Designing a minibinder against the KEOPS complex Pcc1-like subunit

The target is the Pcc1-like subunit of the KEOPS complex from Methanobacteriales.

Target sequence: MKPQRIQGEFQIQLEDEKTAHIIWKAIKPEIENSPSTRSKMKMKREDKIIILKIESKDSTAFRAAMNSTLRWIKLAYDIIKLAKGDKLWNFQKTSNTN

Starting binder sequence: STVNVFEPEVPLGGLLIIIRFELEPPEDDDDDDTYTLTPEVDEEENTVTLTFTDSDGNELVLPVDLN

Computed backbone of the complex, before any changes:
């Protein structure tokens, strides 16, 4: 009738290990301190890959945990990308000079 | 059981997301795994809809929406 348990693994490959470490560190507290009893989440990092595992007893809880966490990871990535993109703006006070 | 490795077509600013799912059927003590994953990418809406089909033909739909 309905799924009784859903476990998903998301392997998010970043461009380098440093980027993956930063994102992992930013998101890990949210994973470890989640008060939810409907979903269990584990996250680890191997090299440049973040491995997120989500286990839920129903699809509604799974979808909520999945989208929330992936959105956090995307946010962290966008912030890192902005910081890296600032190489074009390393000298923001002289942006028209170079 | 088929754990599908899904190449992410999800626009996450260059992120590559590989998705594997393991669906555990109720009361199954063994690793019984006759599930199929069908990803449906909507490039216009920047979503991926993950449809799981079990051996009985039941479907579970999980939308991934990062907008």
């Amino acid at each position: 009738m309905k799924p009784q348990r859903i476990q998903g693994e998301f392997q998010i490959q970043l461009e380098d290990e440093k980027t993956a470490h930063i994102i992992w560190k930013a998101i890990k507290p949210e994973i470890e301190n989640s008060p939810s009893t409907r979903s269990k989440m584990k996250m680890k990092r191997e090299d440049k890959i973040i491995i997120l595992k989500i286990e839920s007893k129903d699809s509604t809880a799974f979808r909520a945990a999945m989208n929330s966490t992936l959105r956090w990871i995307k946010l962290a990535y966008d912030i890192i990308k902005l910081a890296k993109g600032d190489k074009l703006w390393n000298f923001q006070k002289t942006s028209n000079t170079n | 059981s088929t754990v599908n490795v899904f190449e992410p077509e999800v626009p996450l600013g260059g992120l590559l997301i590989i998705i594997r799912f393991e669906l555990e059927p109720p009361e199954d003590d063994d690793d019984d795994d006759t599930y199929t994953l069908t990803p449906e990418v909507d490039e216009e809406e920047n979503t991926v809809t993950l449809t799981f089909t079990d051996s009985d033909g039941n479907e579970l739909v999980l939308p991934v929406d990062l907008n």

Every structure and binding outcome described here is predicted by computation, not measured.

Variant 1. Mutating the starting binder's Leu60 to Asn and Asp65 to Glu reduces predicted binding. Originally, Leu60 rests against target Ser59, and Asp65 makes backbone hydrogen bonds to target Asn67 and Arg71. The variant cannot be placed reliably on the target. A polar amide may be a poor substitute for leucine's nonpolar surface, but either mutation could be responsible. The starting design remains the running best.

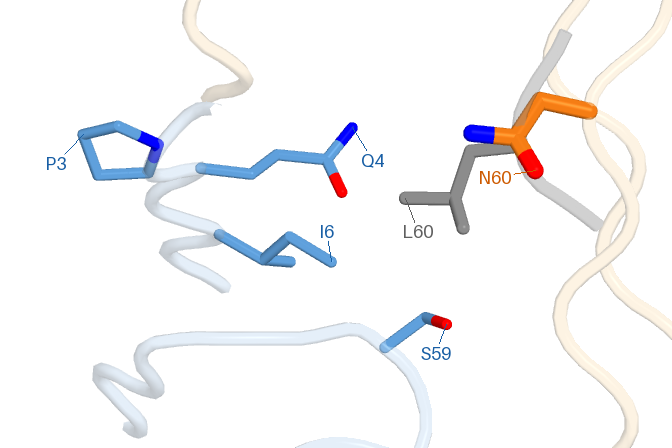
Binder Leu60 to Asn, with the old side chain in gray, the new one in orange, and target Pro3, Gln4, Ile6 and Ser59 in blue. These views use one predicted model apiece and draw its polar contacts as dashes; only those that persist from model to model count as bonds in the text.

Variant 2. With binder Val64 to Leu, predicted binding is improved, and this becomes the running best. Valine touches target Met66, whereas leucine also reaches Asn67 and Leu70 on the same helix. The longer nonpolar side chain probably covers this surface more fully. Elsewhere, binder Leu66 gains contact with target Arg71, while binder Leu16 stops packing against target Gln13.

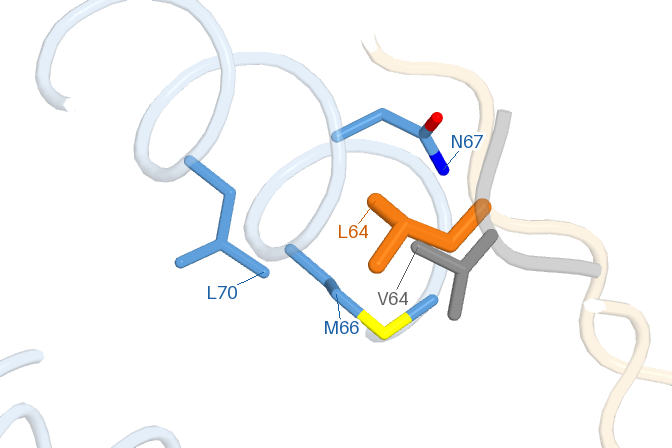
Binder Val64 to Leu, beside target Met66, Asn67 and Leu70.

Variant 3. Changing binder Leu16 to Asp reduces predicted binding, so leucine stays. Position 16 lies in the binder's third strand, which pairs with a target strand, and both residues form a backbone hydrogen bond with target Gln13. The contacts therefore do not explain the result, though aspartate's low preference for β-strands may matter.

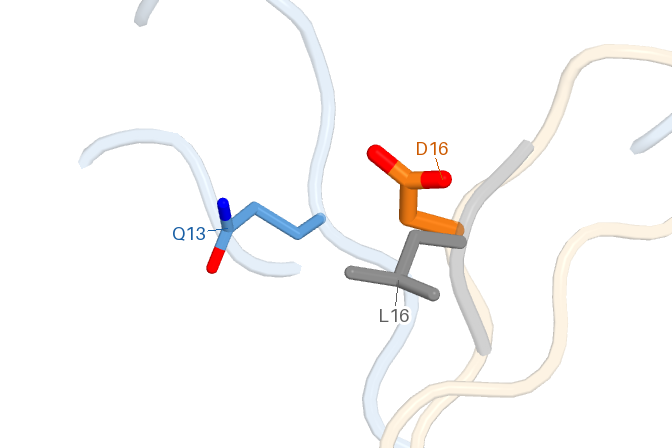
Binder Leu16 to Asp, beside target Gln13.

Variant 4. Binder Pro25 to Val improves predicted binding and is carried forward. Near the end of the pairing strand, a backbone hydrogen bond to target Gln4 gives way to valine packing against target Pro3. Binder Leu60 also picks up target Met1, while binder Phe21 loses target Gly8. Valine is nonpolar and favors an extended backbone, which may help seat the target's N-terminus.

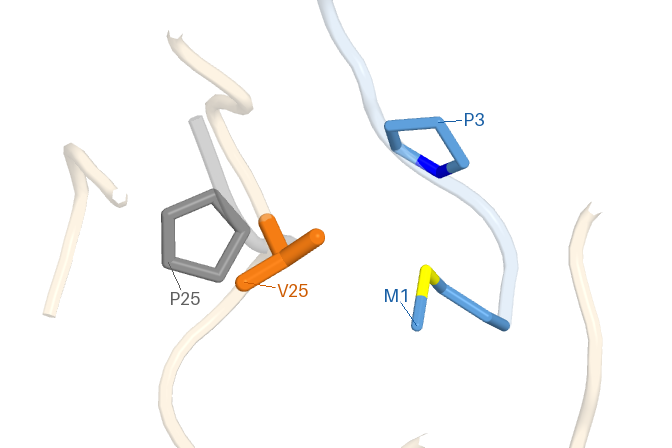
Binder Pro25 to Val, near target Met1 and Pro3.

Variant 5. Binder Leu16 to Asp, now alongside Val25, leaves predicted binding reduced and is not kept. The backbone bond with target Gln13 persists, and binder Phe21 even regains its contact with target Gly8. An added contact does not by itself mean a better design.

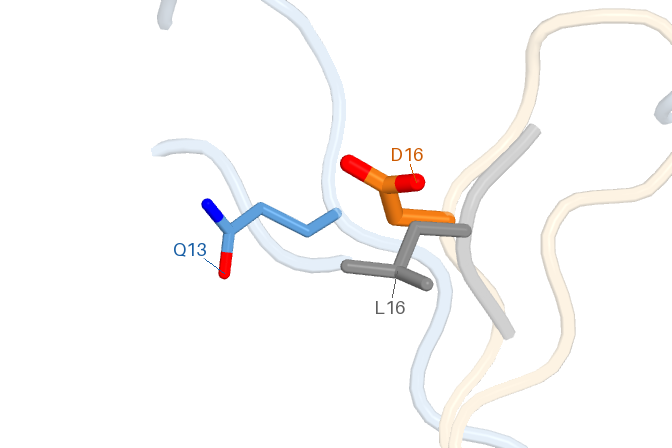
Binder Leu16 to Asp, with target Gln13.

Variant 6. On mutating binder Leu66 to Phe, predicted binding is greatly reduced. This loop leucine lies against Leu70, Arg71 and Lys74 of a target helix, and with phenylalanine no dependable binding arrangement emerges. Both side chains are hydrophobic, so the likely problem is shape: a large, flat ring may not fit where leucine does. Leu66 is retained.

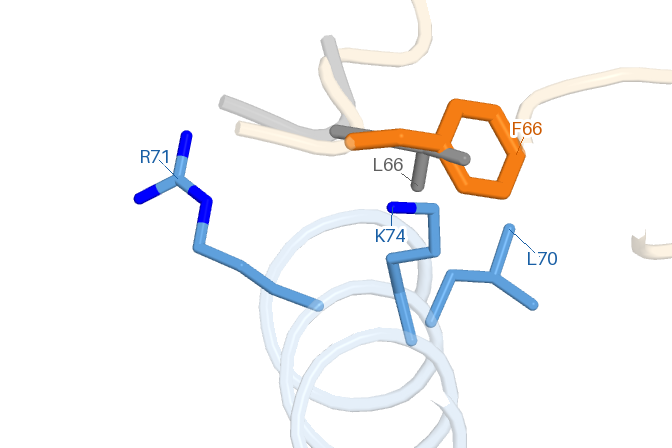
Binder Leu66 to Phe, beside target Leu70, Arg71 and Lys74.

Variant 7. Binder Arg20 to Ala reduces predicted binding, and the running best stands. Alanine keeps the strand's backbone hydrogen bond with target Glu9, although binder Leu60 loses touch with target Met1. Arginine's positive charge may complement the acidic Glu9, but this is an inference, since no salt bridge between them is modelled.

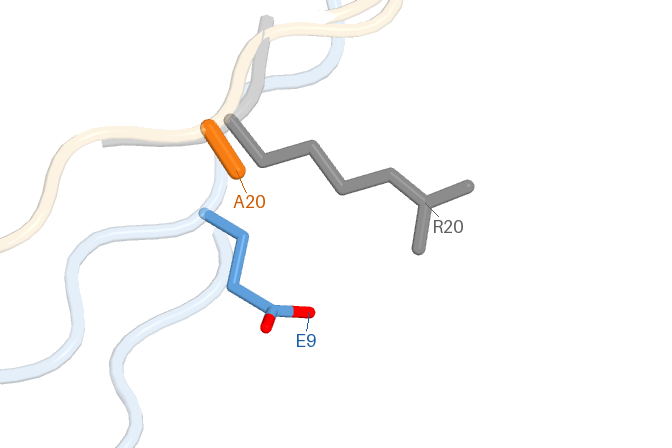
Binder Arg20 to Ala, opposite target Glu9.

Variant 8. After binder Phe52 to Arg, predicted binding is sharply reduced, and the mutation is dropped. Phe52, in the fifth strand, contacts target Met1, whereas the variant has no well-defined position on the target. A charged side chain probably suits that nonpolar contact poorly, and it could also disturb the binder's own fold.

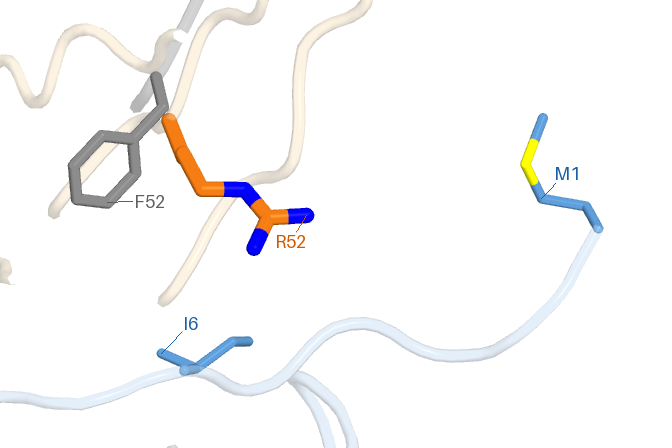
Binder Phe52 to Arg, near target Met1 and Ile6.

Variant 9. Together, binder Ile18 to Pro and Asn58 to Glu greatly reduce predicted binding, and neither is kept. Ile18 pairs through its backbone with target Gln11, and Asn58 touches target Met1. The new complex is too uncertain to interpret. Proline lacks the amide hydrogen used in strand pairing, making it a plausible cause, though its effect is not isolated.

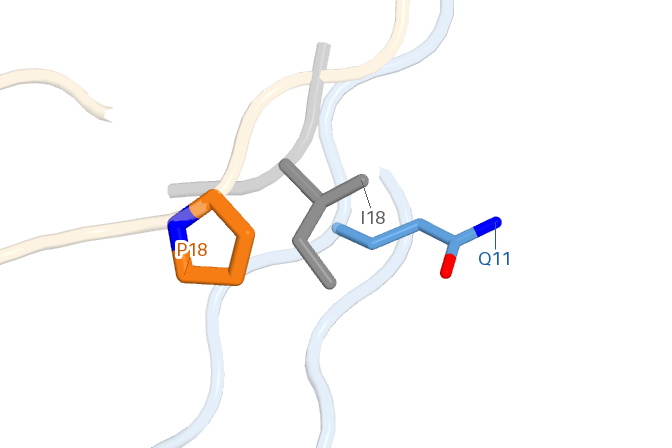
Binder Ile18 to Pro, opposite target Gln11.

Variant 10. With binder Gly14 to Ser and Phe21 to Val, predicted binding is greatly reduced. In the running best, which stays in place, the loop residue Gly14 makes a backbone hydrogen bond to target Tyr77, and Phe21 nestles against target Phe10 and Phe62. The variant yields no trustworthy docked structure. Valine may underfill the aromatic cluster, serine may strain a turn suited to glycine, or both.

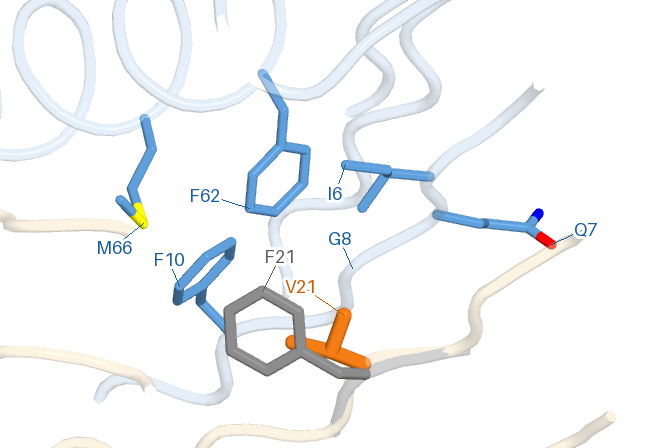
Binder Phe21 to Val, among target Ile6, Gln7, Gly8, Phe10, Phe62 and Met66.

Variant 11. Binder Glu43 to Asp and Val61 to Ile improve predicted binding, and both join the running best. Neither position, in a loop and the sixth strand respectively, contacts the target consistently before or after. Binder Gly13 gains a backbone hydrogen bond to target Lys74, while binder Leu66 loses target Arg71. The benefit seems indirect and cannot be assigned to either mutation.

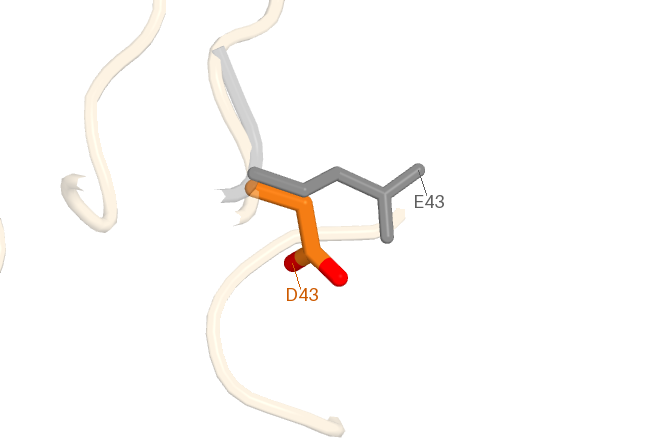
Binder Glu43 to Asp, with no target residue close enough to draw.

Variant 12. Combining binder Leu15 to Ile, Ile18 to Ala, Arg20 to Phe and Pro26 to Ala reduces predicted binding by a wide margin, and all are discarded. Beforehand, Leu15 sits against target Ile12, Lys74 and Tyr77, binder residues 18 and 20 pair with target Gln11 and Glu9, and binder Pro26 touches target Gln4. Afterward, the binder's placement is uncertain. The mutations span the pairing strand and the loop beyond it, so no single cause can be identified.

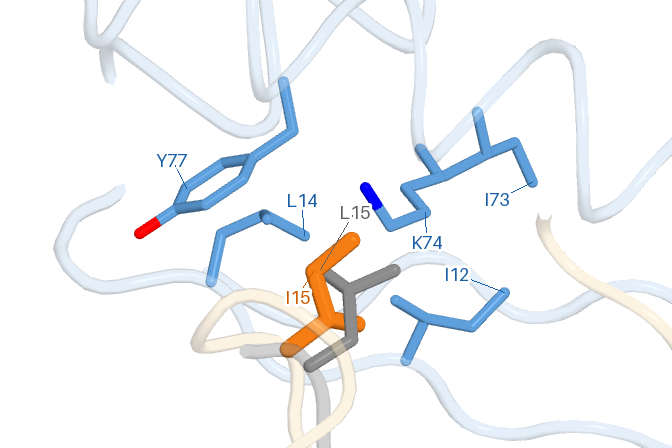
Binder Leu15 to Ile, among target Ile12, Leu14, Ile73, Lys74 and Tyr77.

Variant 13. With binder Glu40 to Asp and Val48 to Ala, predicted binding is greatly improved, and both are carried forward. These positions in the fourth and fifth strands make no lasting target contact in either form. Binder Glu24 gains a hydrogen bond and packing with target Gln4, while binder Leu16 loses its backbone bond with target Gln13 and binder Leu64 loses target Asn67. These mixed changes do not readily explain so large a gain; an adjustment within the binder's sheet is one possibility.

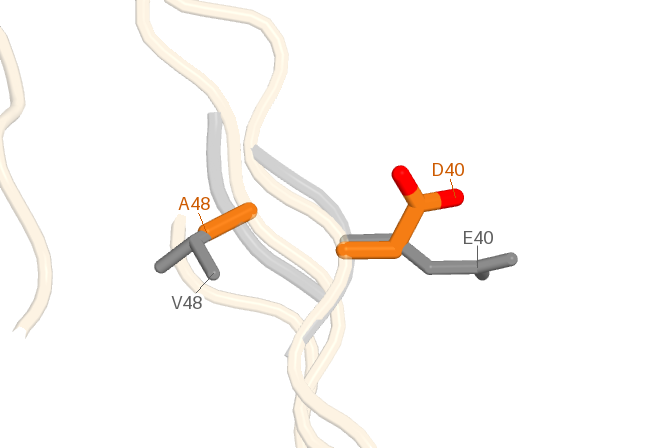
Binder Glu40 to Asp and Val48 to Ala, with no target residue near enough to show.

Variant 14. Introducing binder Leu16 to Asp into this running best reduces predicted binding, so leucine remains. Here leucine only grazes target Gln11, Ile12 and Gln13, and aspartate restores the backbone bond with Gln13. Binder Leu64 regains target Asn67, but binder Ile17 loses target Phe10. The same outcome in three backgrounds suggests a cost of aspartate itself, perhaps its charge or its poor fit to a strand.

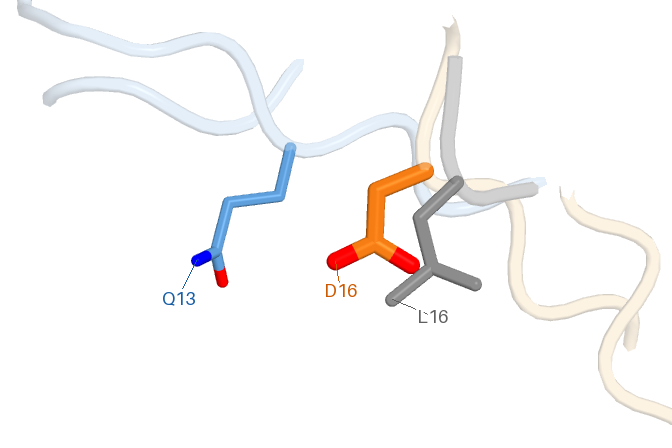
Binder Leu16 to Asp, next to target Gln13.

Variant 15. Binder Leu15 to Lys, Arg20 to His, Thr53 to Leu and Asn67 to Pro leave predicted binding greatly reduced, and none is adopted. In the running best, Leu15 lies against target Lys74 and Tyr77, and binder Thr53 brushes target Met1. Binder Arg20 and Asn67 make backbone hydrogen bonds to target Glu9 and Arg71, respectively. No reliable complex is predicted for the variant. The new lysine might repel target Lys74, but any of the mutations could contribute.

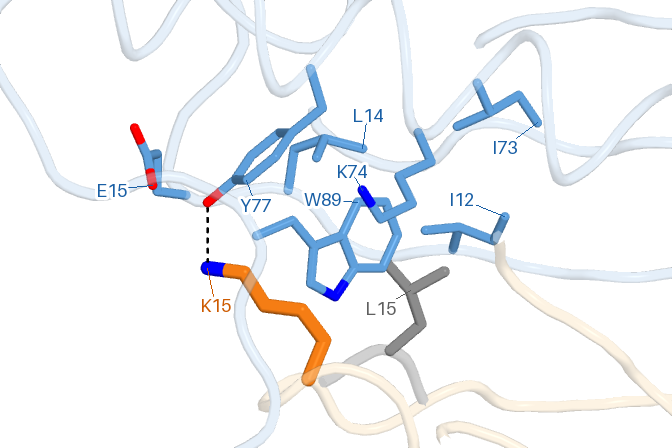
Binder Leu15 to Lys, among target Ile12, Leu14, Glu15, Ile73, Lys74, Tyr77 and Trp89.

Variant 16. Combining binder Asn4 to Phe, Ile18 to Arg, Asp33 to Phe and Pro63 to Phe improves predicted binding, and all are kept. Position 4 has no consistent target contact either way, and Arg18 preserves the backbone pairing with target Gln11. In a binder loop, Phe33 reaches target Met1, which aspartate did not. Binder Phe63 keeps the backbone bond to target Asn67 but lacks proline's packing against target Arg63. Elsewhere, binder Leu16 again pairs with target Gln13, and binder Leu23 and Val25 gain target Pro3 and Met1, respectively. Binder Ile17 loses target Phe10, and binder Tyr35 and Phe52 stop packing against target Met1. Rearranged nonpolar packing around the target's N-terminus may help, but no one mutation can be credited.

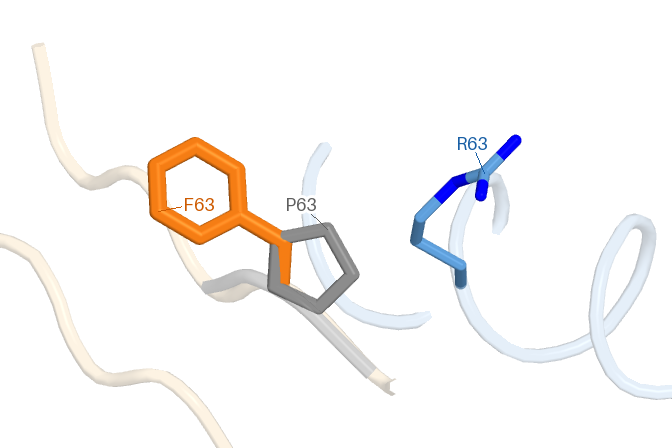
Binder Pro63 to Phe, beside target Arg63.

Variant 16 is the best design overall, with a confidently modelled interface and predicted binding greatly improved over the start. It carries Asn4 to Phe, Ile18 to Arg, Pro25 to Val, Asp33 to Phe, Glu40 to Asp, Glu43 to Asp, Val48 to Ala, Val61 to Ile, Pro63 to Phe and Val64 to Leu.

Final binder sequence: STVFVFEPEVPLGGLLIRIRFELEVPEDDDDDFTYTLTPDVDDEENTATLTFTDSDGNELILFLDLN

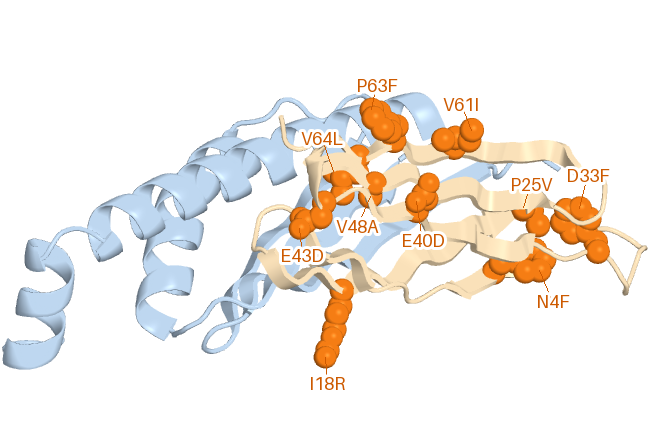
The whole final complex, with the target in pale blue, the binder in pale orange, and side chains that differ from the start as orange spheres.

The predictions favor a binder that extends the target's β-sheet, with binder positions 16, 18, 20, 22 and 24 pairing with target Gln13, Gln11, Glu9, Gln7 and Arg5. Side chains matter even at these backbone contacts: leucine is preferred to aspartate at 16 and arginine to alanine at 20, while binder Glu24 forms a salt bridge with target Arg5. The alternating binder residues Leu15, Ile17, Ile19, Phe21 and Leu23 present a hydrophobic face to target Tyr77, Ile12, Phe10, Phe62 and Ile6. Nonpolar binder residues, including Val25 and Phe33, cover the target's N-terminus.

Along the target helix, the predictions favor leucine at binder positions 64 and 66, against target Met66, Leu70 and Lys74, and the best design keeps an acidic Asp65 beside target Arg71. Modest substitutions away from the interface can also help considerably. Besides Asp16 and Ala20, the binder residues to avoid are phenylalanine at 66 and arginine at 52. Proline at 18, a small side chain at 21, lysine at 15 and asparagine at 60 also look unfavorable, though each appears only alongside other mutations.